# Nanobody recognition of a YggT family protein

The target is a YggT family protein from Bacillales.

Target sequence: MGSTILQFGQYIFDVYYWLILIAIFGSWFPQFQSSKVGVWVYKLVEPYLNLFRRFIPPLGAIDFSPIIALFAFRFLRGFALEGLRQSLNMIGA

Starting nanobody, numbered sequentially along the chain: QVQLQESGGGLVQAGGSLRLSCAASERDLGDFKVGWFRQAPGREREFLAQIHAGSDATYYAESVKDRTTISRDNAKNTVYLEMNNLNADDTGIYFCAAARGYFGPGPGSFAYWGQGTQVTVSS

Here is the predicted structure of the unmutated complex.
Amino acid sequence: MGSTILQFGQYIFDVYYWLILIAIFGSWFPQFQSSKVGVWVYKLVEPYLNLFRRFIPPLGAIDFSPIIALFAFRFLRGFALEGLRQSLNMIGA
Amino acid sequence: QVQLQESGGGLVQAGGSLRLSCAASERDLGDFKVGWFRQAPGREREFLAQIHAGSDATYYAESVKDRTTISRDNAKNTVYLEMNNLNADDTGIYFCAAARGYFGPGPGSFAYWGQGTQVTVSS
Repeated sequence: MGSTILQFGQYIFDVYYWLILIAIFGSWFPQFQSSKVGVWVYKLVEPYLNLFRRFIPPLGAIDFSPIIALFAFRFLRGFALEGLRQSLNMIGA
Repeated sequence: QVQLQESGGGLVQAGGSLRLSCAASERDLGDFKVGWFRQAPGREREFLAQIHAGSDATYYAESVKDRTTISRDNAKNTVYLEMNNLNADDTGIYFCAAARGYFGPGPGSFAYWGQGTQVTVSS
């Protein structure tokens, strides 16, 4: 039971990681940004990316905060899944 | 879907100043990077200035950076372009544009465009 929940958690984090990648590459394609799918991709990732925009200054016209947020997400994934694992152990799952 | 409306264009004397406004119909224009472009007759659309989402940091084209200011008023959901010391080469249609993207500073990186406002500099 607990390993299935951990696998589901890993899957959710990996999907979000891919959404961040899609948003970064989608910056080159304005037609994607205005599409129904593109609007939803940016709406899903924007809350996370905005945390980094406040602290990472842009270089000229280019906003590098999503790249830094992408690397930070790998560490956040690790901490979150470890916390989930420990919580499941505490309740005997 | 974001709809942008430019205003403030018209006839200006050489050496004068220009203040353009870009208002959005949707809320939260502050969540978008906003840029200003111009297009003279028979020429390609030229980048002028950009204000970044979130940080409100600004970026200007080298040719105009000494006389141009971009700013944002989130209470009015409006972005302003102020340009001083105008000359005849500044005549053209001025467009505002918005995007949620992060890379590509040229016109190809902007998803939403206004209809444009004509600015004519006489001397």

All structures and binding effects described here are model predictions, and experiments might show something different.

## 1. P105K

The mutation P105K, in the binder's CDR3, left predicted affinity about the same. Pro105 had rested against Ala61 in a target loop, whereas lysine only grazed it. This small contact appeared dispensable, and the starting design remained the best so far.

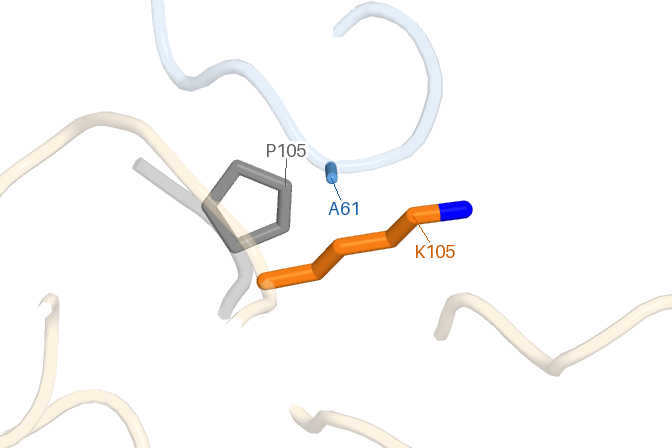
P105K near target Ala61, with the old side chain in gray, the new one in orange and target residues in blue. These views use one predicted model apiece and draw its polar contacts as dashes; some don't hold up in repeat predictions, and the text doesn't count them.

## 2. P105S

Serine at the same position was predicted to be harmless, and was not kept. It too only brushed target Ala61. The binder's Gly104 gained a backbone hydrogen bond with Ala61 while its Gln50 lost one, plausibly an even exchange.

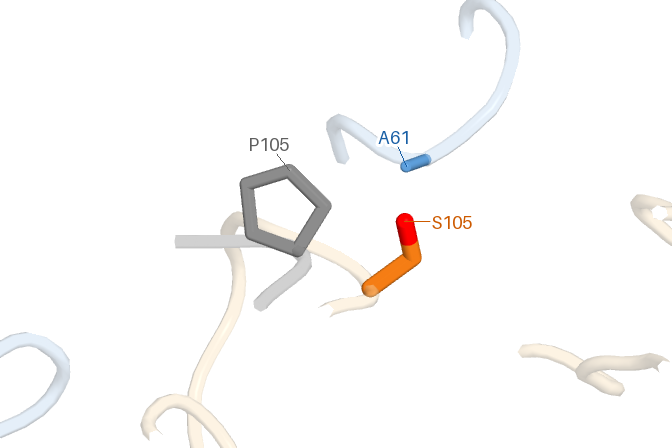
P105S beside target Ala61.

## 3. G101Y

With G101Y in CDR3, computed binding hardly moved. Glycine had scarcely touched the target. Tyrosine lay against target Tyr42, Leu49, Arg53 and Pro66 and hydrogen-bonded to Ser27 and Arg53. However, the binder's neighboring Tyr102 lost Tyr42, Arg53 and its backbone bond with target Asp63. The rings seemed to compete for one surface, and glycine was retained.

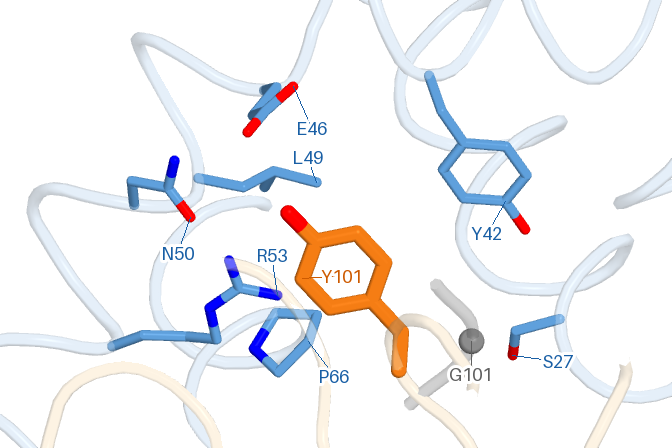
G101Y with target Ser27, Tyr42, Leu49, Arg53 and Pro66.

## 4. H52Q, Y102V, F110L and Y112T

This variant, combining H52Q in CDR2 with Y102V, F110L and Y112T in CDR3, was predicted to bind more weakly and was dropped. It could not be placed reliably on the target. Of the rings it removed, Tyr102 had the broadest contacts, spanning target Ile24, Tyr42, Leu49, Arg53 and Pro66. Valine could hardly cover that area, but the loss cannot be assigned to one mutation.

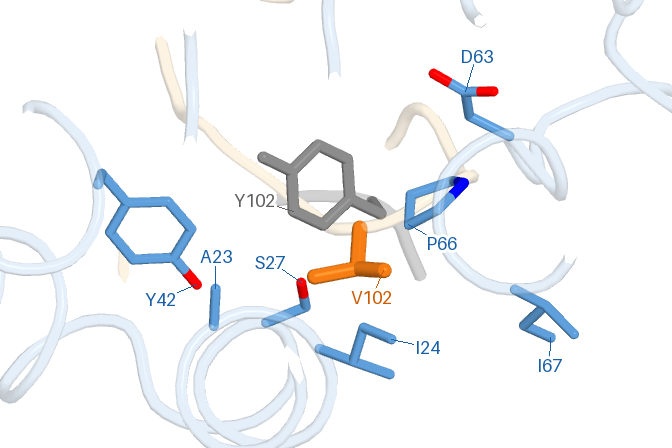
Y102V laid onto the earlier design's pose, with target Ile24, Tyr42, Asp63 and Pro66.

## 5. F103W

Enlarging the binder's CDR3 residue Phe103 to tryptophan made little difference to predicted affinity. Phenylalanine had sat among target Ile24, Ser27, Trp28, Ile62 and Ile67. Tryptophan kept most of these and hydrogen-bonded to Ser27, but lost Ile24. This largely hydrophobic site apparently accepted either ring, and phenylalanine stayed.

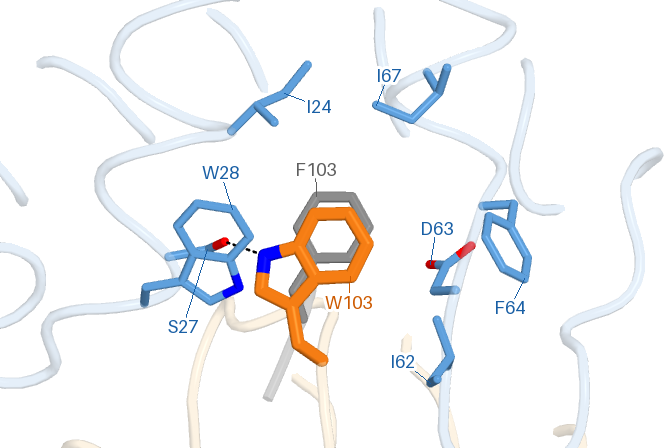
F103W among target Ile24, Ser27, Trp28, Ile62 and Ile67.

## 6. F110L

On its own, F110L was predicted to be harmless. Both side chains at this CDR3 position only skimmed target Pro30. Nearby contacts were swapped, with the backbone bond to target Asp63 passing from the binder's Tyr102 to Phe103. The mutation was not kept.

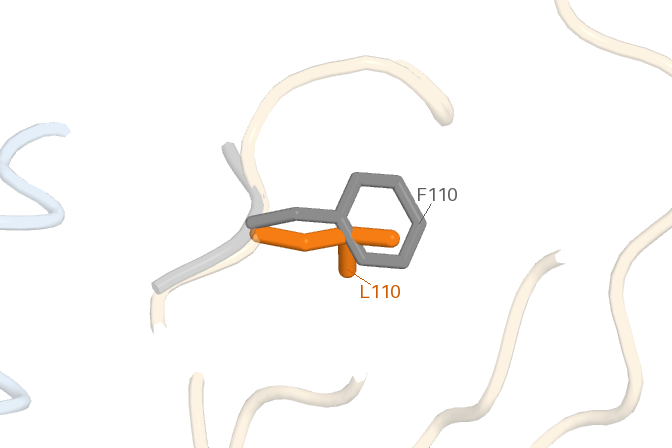
F110L, with no target residue close enough to be drawn.

## 7. Y102F

Removing the hydroxyl of the binder's Tyr102 left computed binding essentially unchanged. Phenylalanine preserved the contacts with target Ile24, Tyr42, Leu49, Arg53 and Pro66, along with the binder backbone's hydrogen bonds to Ser27 and Asp63. In this pose the ring seemed sufficient. The starting design was still the best so far.

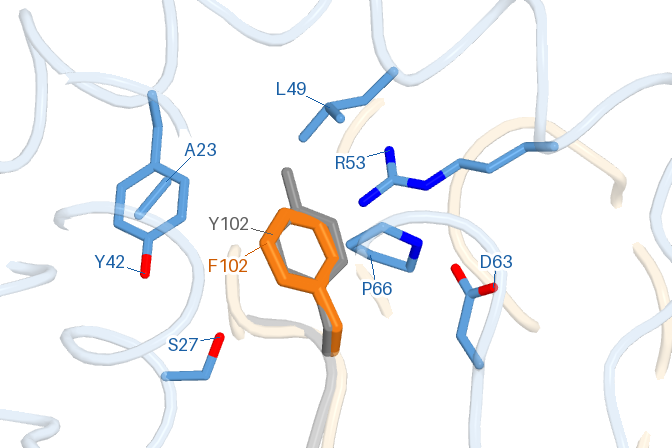
Y102F with target Ser27, Tyr42, Leu49, Arg53, Asp63 and Pro66.

## 8. A99G

With A99G, near the start of CDR3, predicted affinity increased greatly, and this variant became the best design so far. Neither alanine nor glycine did more than graze target Gln33, so the contacts at this position do not explain the gain.

Elsewhere, the binder's Arg100 settled against target Gln33 and Glu46, and its Gln50 against Ala61, while Tyr102 lost Arg53 and Phe103 lost Ile62. Glycine lacks a methyl group and allows more backbone angles, which may have let the loop seat itself better.

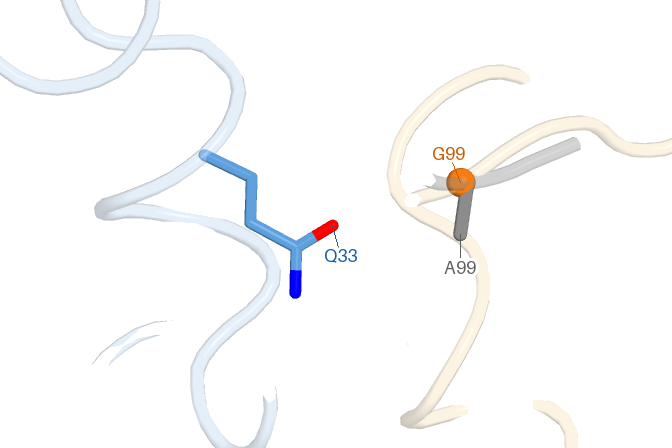
A99G near target Gln33.

## 9. Y102F with Gly99 present

Repeated on the new design, Y102F was predicted to be harmful and was discarded. The binder's Tyr102 now formed a hydrogen bond to target Glu46. Phenylalanine could not make it and also lost Tyr42 and Leu49, though it kept Ile24, Ser27 and Pro66. Unlike in variant 7, the hydroxyl had a partner, which probably helped hold the ring in place.

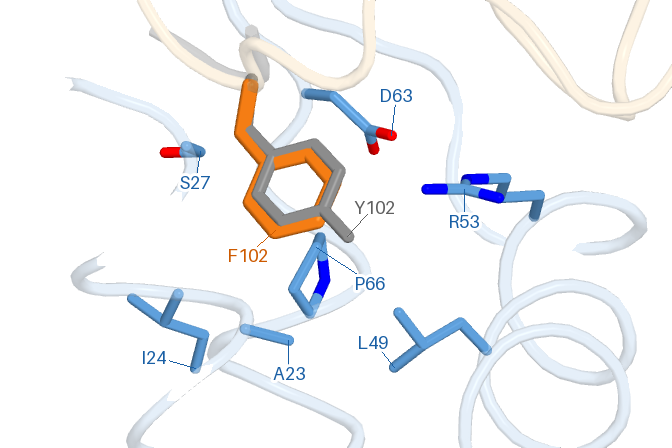
Y102F with target Ile24, Ser27, Leu49, Asp63 and Pro66.

## 10. F103L

The modelled interface deteriorated with F103L, so the binder kept Phe103. Leucine still reached target Ile24 and Ile67 and picked up Phe64, but no longer touched Trp28. Its new backbone bond with target Asp63 merely replaced that of the binder's Tyr102. Since tryptophan had been tolerated earlier, the site seemed to prefer an aromatic ring able to meet Trp28.

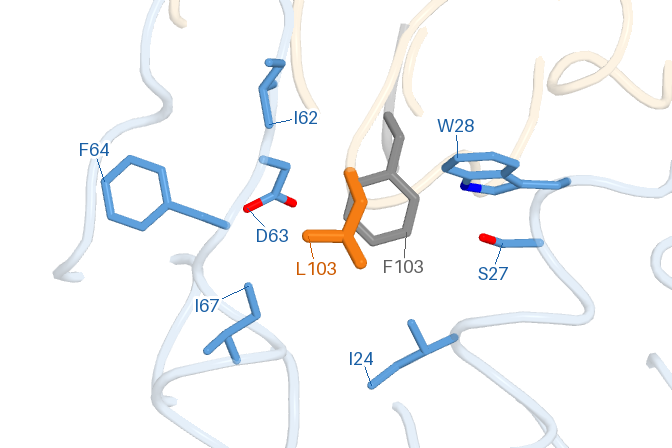
F103L among target Ile24, Trp28, Phe64 and Ile67.

## 11. H52F

H52F in CDR2 left predicted affinity about level and was not adopted. Histidine had touched Pro58 and Ala61 of the target loop and hydrogen-bonded to the Gly60 backbone. Phenylalanine gave up that bond, kept both contacts and added Asp63. The extra contact may have offset the missing bond.

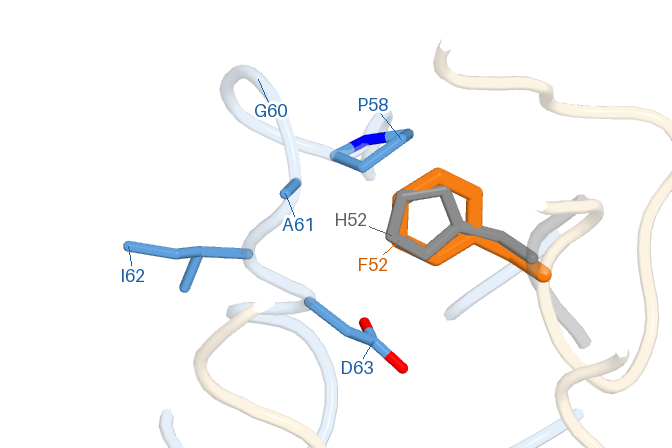
H52F beside target Pro58, Gly60, Ala61 and Asp63.

## 12. R100F

The variant carrying R100F in CDR3 was predicted to bind more tightly and became the best design so far. Arginine had formed a salt bridge with target Glu46. Phenylalanine lost this but retained the contacts with Gln33, Tyr42 and Glu46 and the backbone hydrogen bond to Gln33. Exposed salt bridges often contribute little because water competes for both charges, and a rigid ring may have suited the surface beside Tyr42 better.

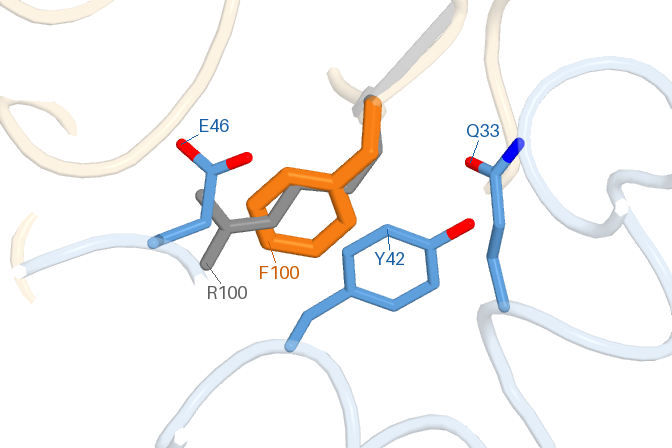
R100F with target Gln33, Tyr42 and Glu46.

## 13. R27H, H52F, S109I and F110Y

Computed binding went up when R27H in CDR1, H52F in CDR2, and S109I and F110Y in CDR3 were combined. All were carried forward into the best design so far.

The binder's Ser109 had only brushed target Gln33, whereas isoleucine lay against Trp28 and hydrogen-bonded to Gln33 through its backbone. Phe52 repeated the exchange seen in variant 11, His27 made no lasting contact, and Tyr110 remained marginal at target Pro30. The binder's Phe103 also regained target Ile62. Added hydrophobic contact around Trp28 was a plausible cause, but no variant isolated S109I.

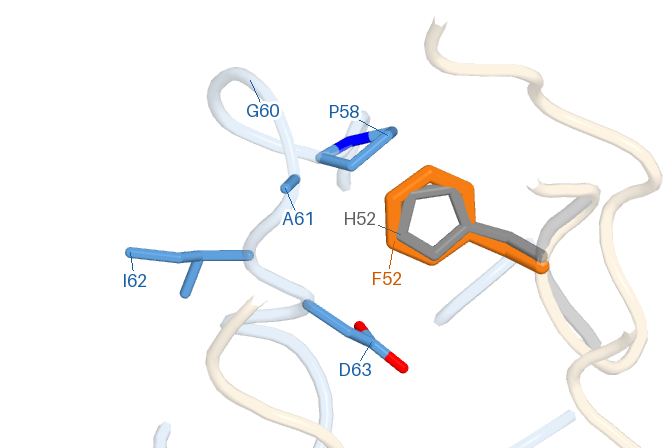
H52F beside target Pro58, Gly60, Ala61, Ile62 and Asp63.

## 14. Y112G

Predicted affinity decreased with Y112G, at the end of CDR3, and the tyrosine was retained. Its ring had rested on target Ser34, while glycine made no stable contact. The ring may have mattered both for covering this helical surface and for supporting the base of the binder's loop.

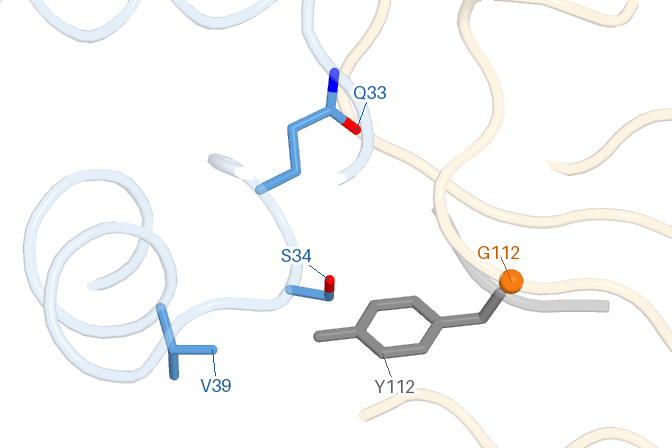
Y112G near target Gln33, Ser34 and Val39.

## 15. D28T

D28T in the binder's CDR1 had no appreciable effect on computed binding and was not kept. Neither residue stayed in contact with the target, which probably explains why removing the charge mattered so little.

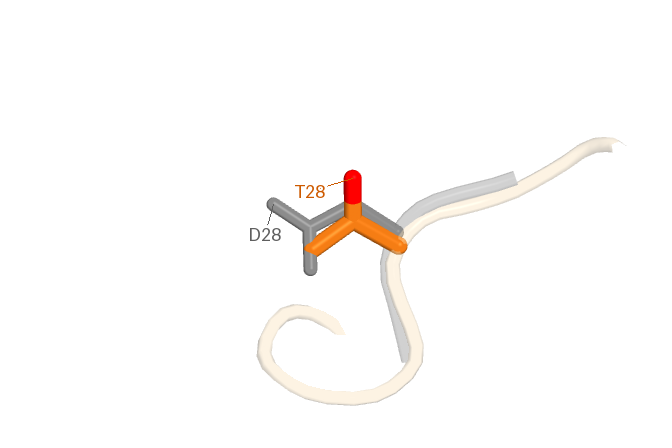
D28T, with no target residue near enough to be shown.

## 16. G106S

Replacing Gly106 in CDR3 with serine was predicted to be harmless. Neither residue engaged the target steadily. The binder's Gly104 gained a backbone hydrogen bond with target Ala61, but as in variant 2 this came without a predicted benefit. Glycine stayed.

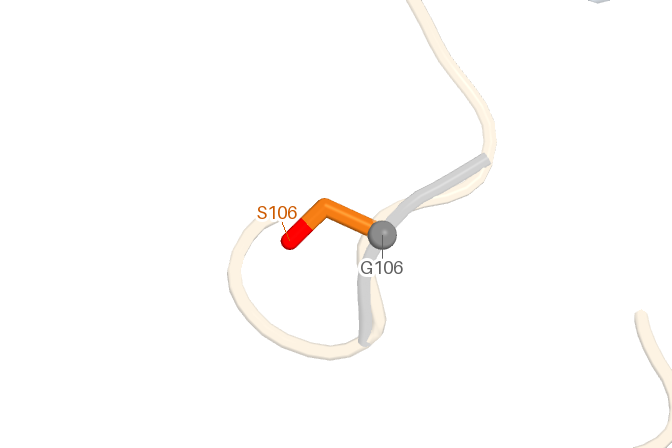
G106S, with no target residue within drawing range.

## 17. F52G, S55L, A57I and Y102T

Together, F52G, S55L and A57I in CDR2 and Y102T in CDR3 were predicted to bind much more weakly, and were rejected. No dependable binding pose emerged. The variant removed the binder's ring against the target loop and its ring between Ile24, Tyr42 and Leu49. It also enlarged small residues facing target Arg53 and Pro58. Lost contact, crowding or both could have been responsible.

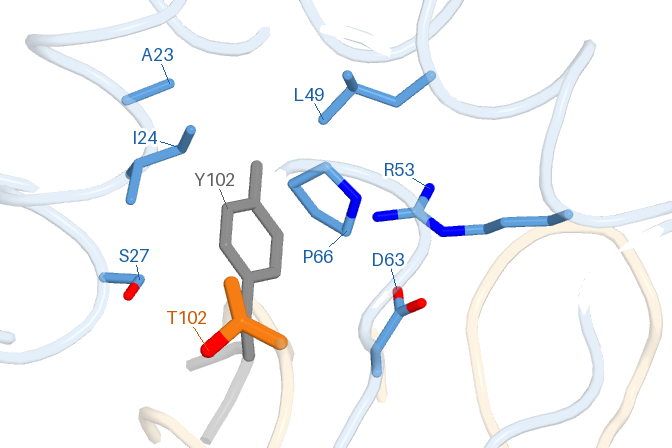
Y102T superimposed on the earlier design's pose, with target Ile24, Ser27, Leu49 and Pro66.

## 18. G54S, Y59S, G101E and G104I

Computed binding went down sharply with G54S and Y59S in CDR2 plus G101E and G104I in CDR3. The variant had no trustworthy pose and was set aside. The binder's Tyr59 had covered target Gly60 and Ala61, while the glycines had only lightly touched the target. Replacing them might have strained the loops or brought a negative charge near target Glu46 or Asp63. These effects could not be separated, though position 101 had earlier accepted tyrosine.

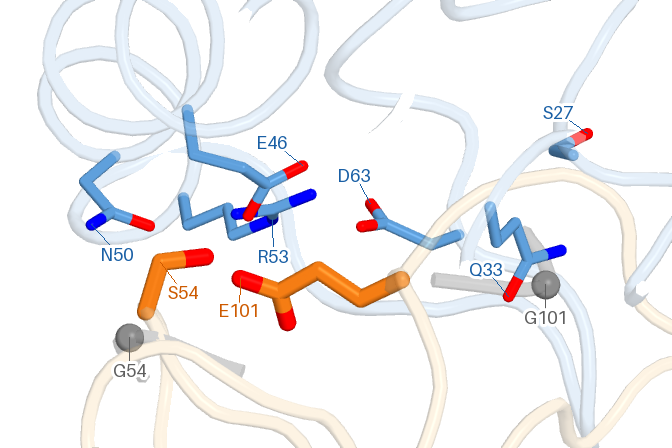
G101E and G54S laid onto the earlier design's pose, with target Ser27, Gln33, Glu46, Asn50, Arg53 and Asp63.

## The resulting design

The best design overall was variant 13, carrying R27H, H52F, A99G, R100F, S109I and F110Y. It had a confidently modelled interface and was predicted to bind far more tightly than the starting nanobody.

Final sequence: QVQLQESGGGLVQAGGSLRLSCAASEHDLGDFKVGWFRQAPGREREFLAQIFAGSDATYYAESVKDRTTISRDNAKNTVYLEMNNLNADDTGIYFCAAGFGYFGPGPGIYAYWGQGTQVTVSS

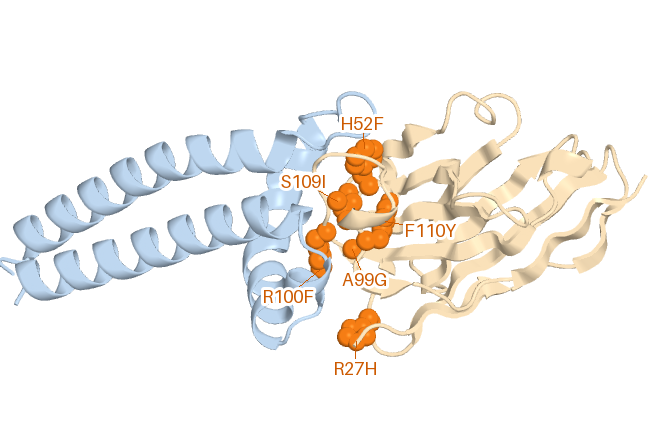
The final complex, with the target in pale blue, the binder in pale orange and side chains that differ from the start as orange spheres.

## What this target wants from a binder

The predictions favored an aromatic CDR3 lying across the target's helices, with glycine at binder position 99. Position 100 did better with phenylalanine than arginine against target Gln33, Tyr42 and Glu46. Position 102 needed tyrosine once Gly99 was present, covering target Ile24, Tyr42, Leu49 and Pro66 and hydrogen-bonding to Glu46. Position 103 preferred an aromatic ring among target Ile24, Trp28 and Ile67, and Tyr112 was worth keeping against target Ser34. Isoleucine at 109, beside target Trp28, was favored only as part of a combination.

In CDR2, the binder's Gln50, Ala57, Tyr59 and either histidine or phenylalanine at 52 held the target loop from Pro58 to Asp63. Binder positions 28, 105, 106 and 110 tolerated the single mutations tried, without predicted gain.

The predictions argued against shrinking the rings at 102, 103 and 112, and against combinations that stripped interface aromatics while enlarging small loop residues. They also favored rechecking a mutation after the loop has changed, since Y102F was predicted to be harmless before A99G and harmful afterward.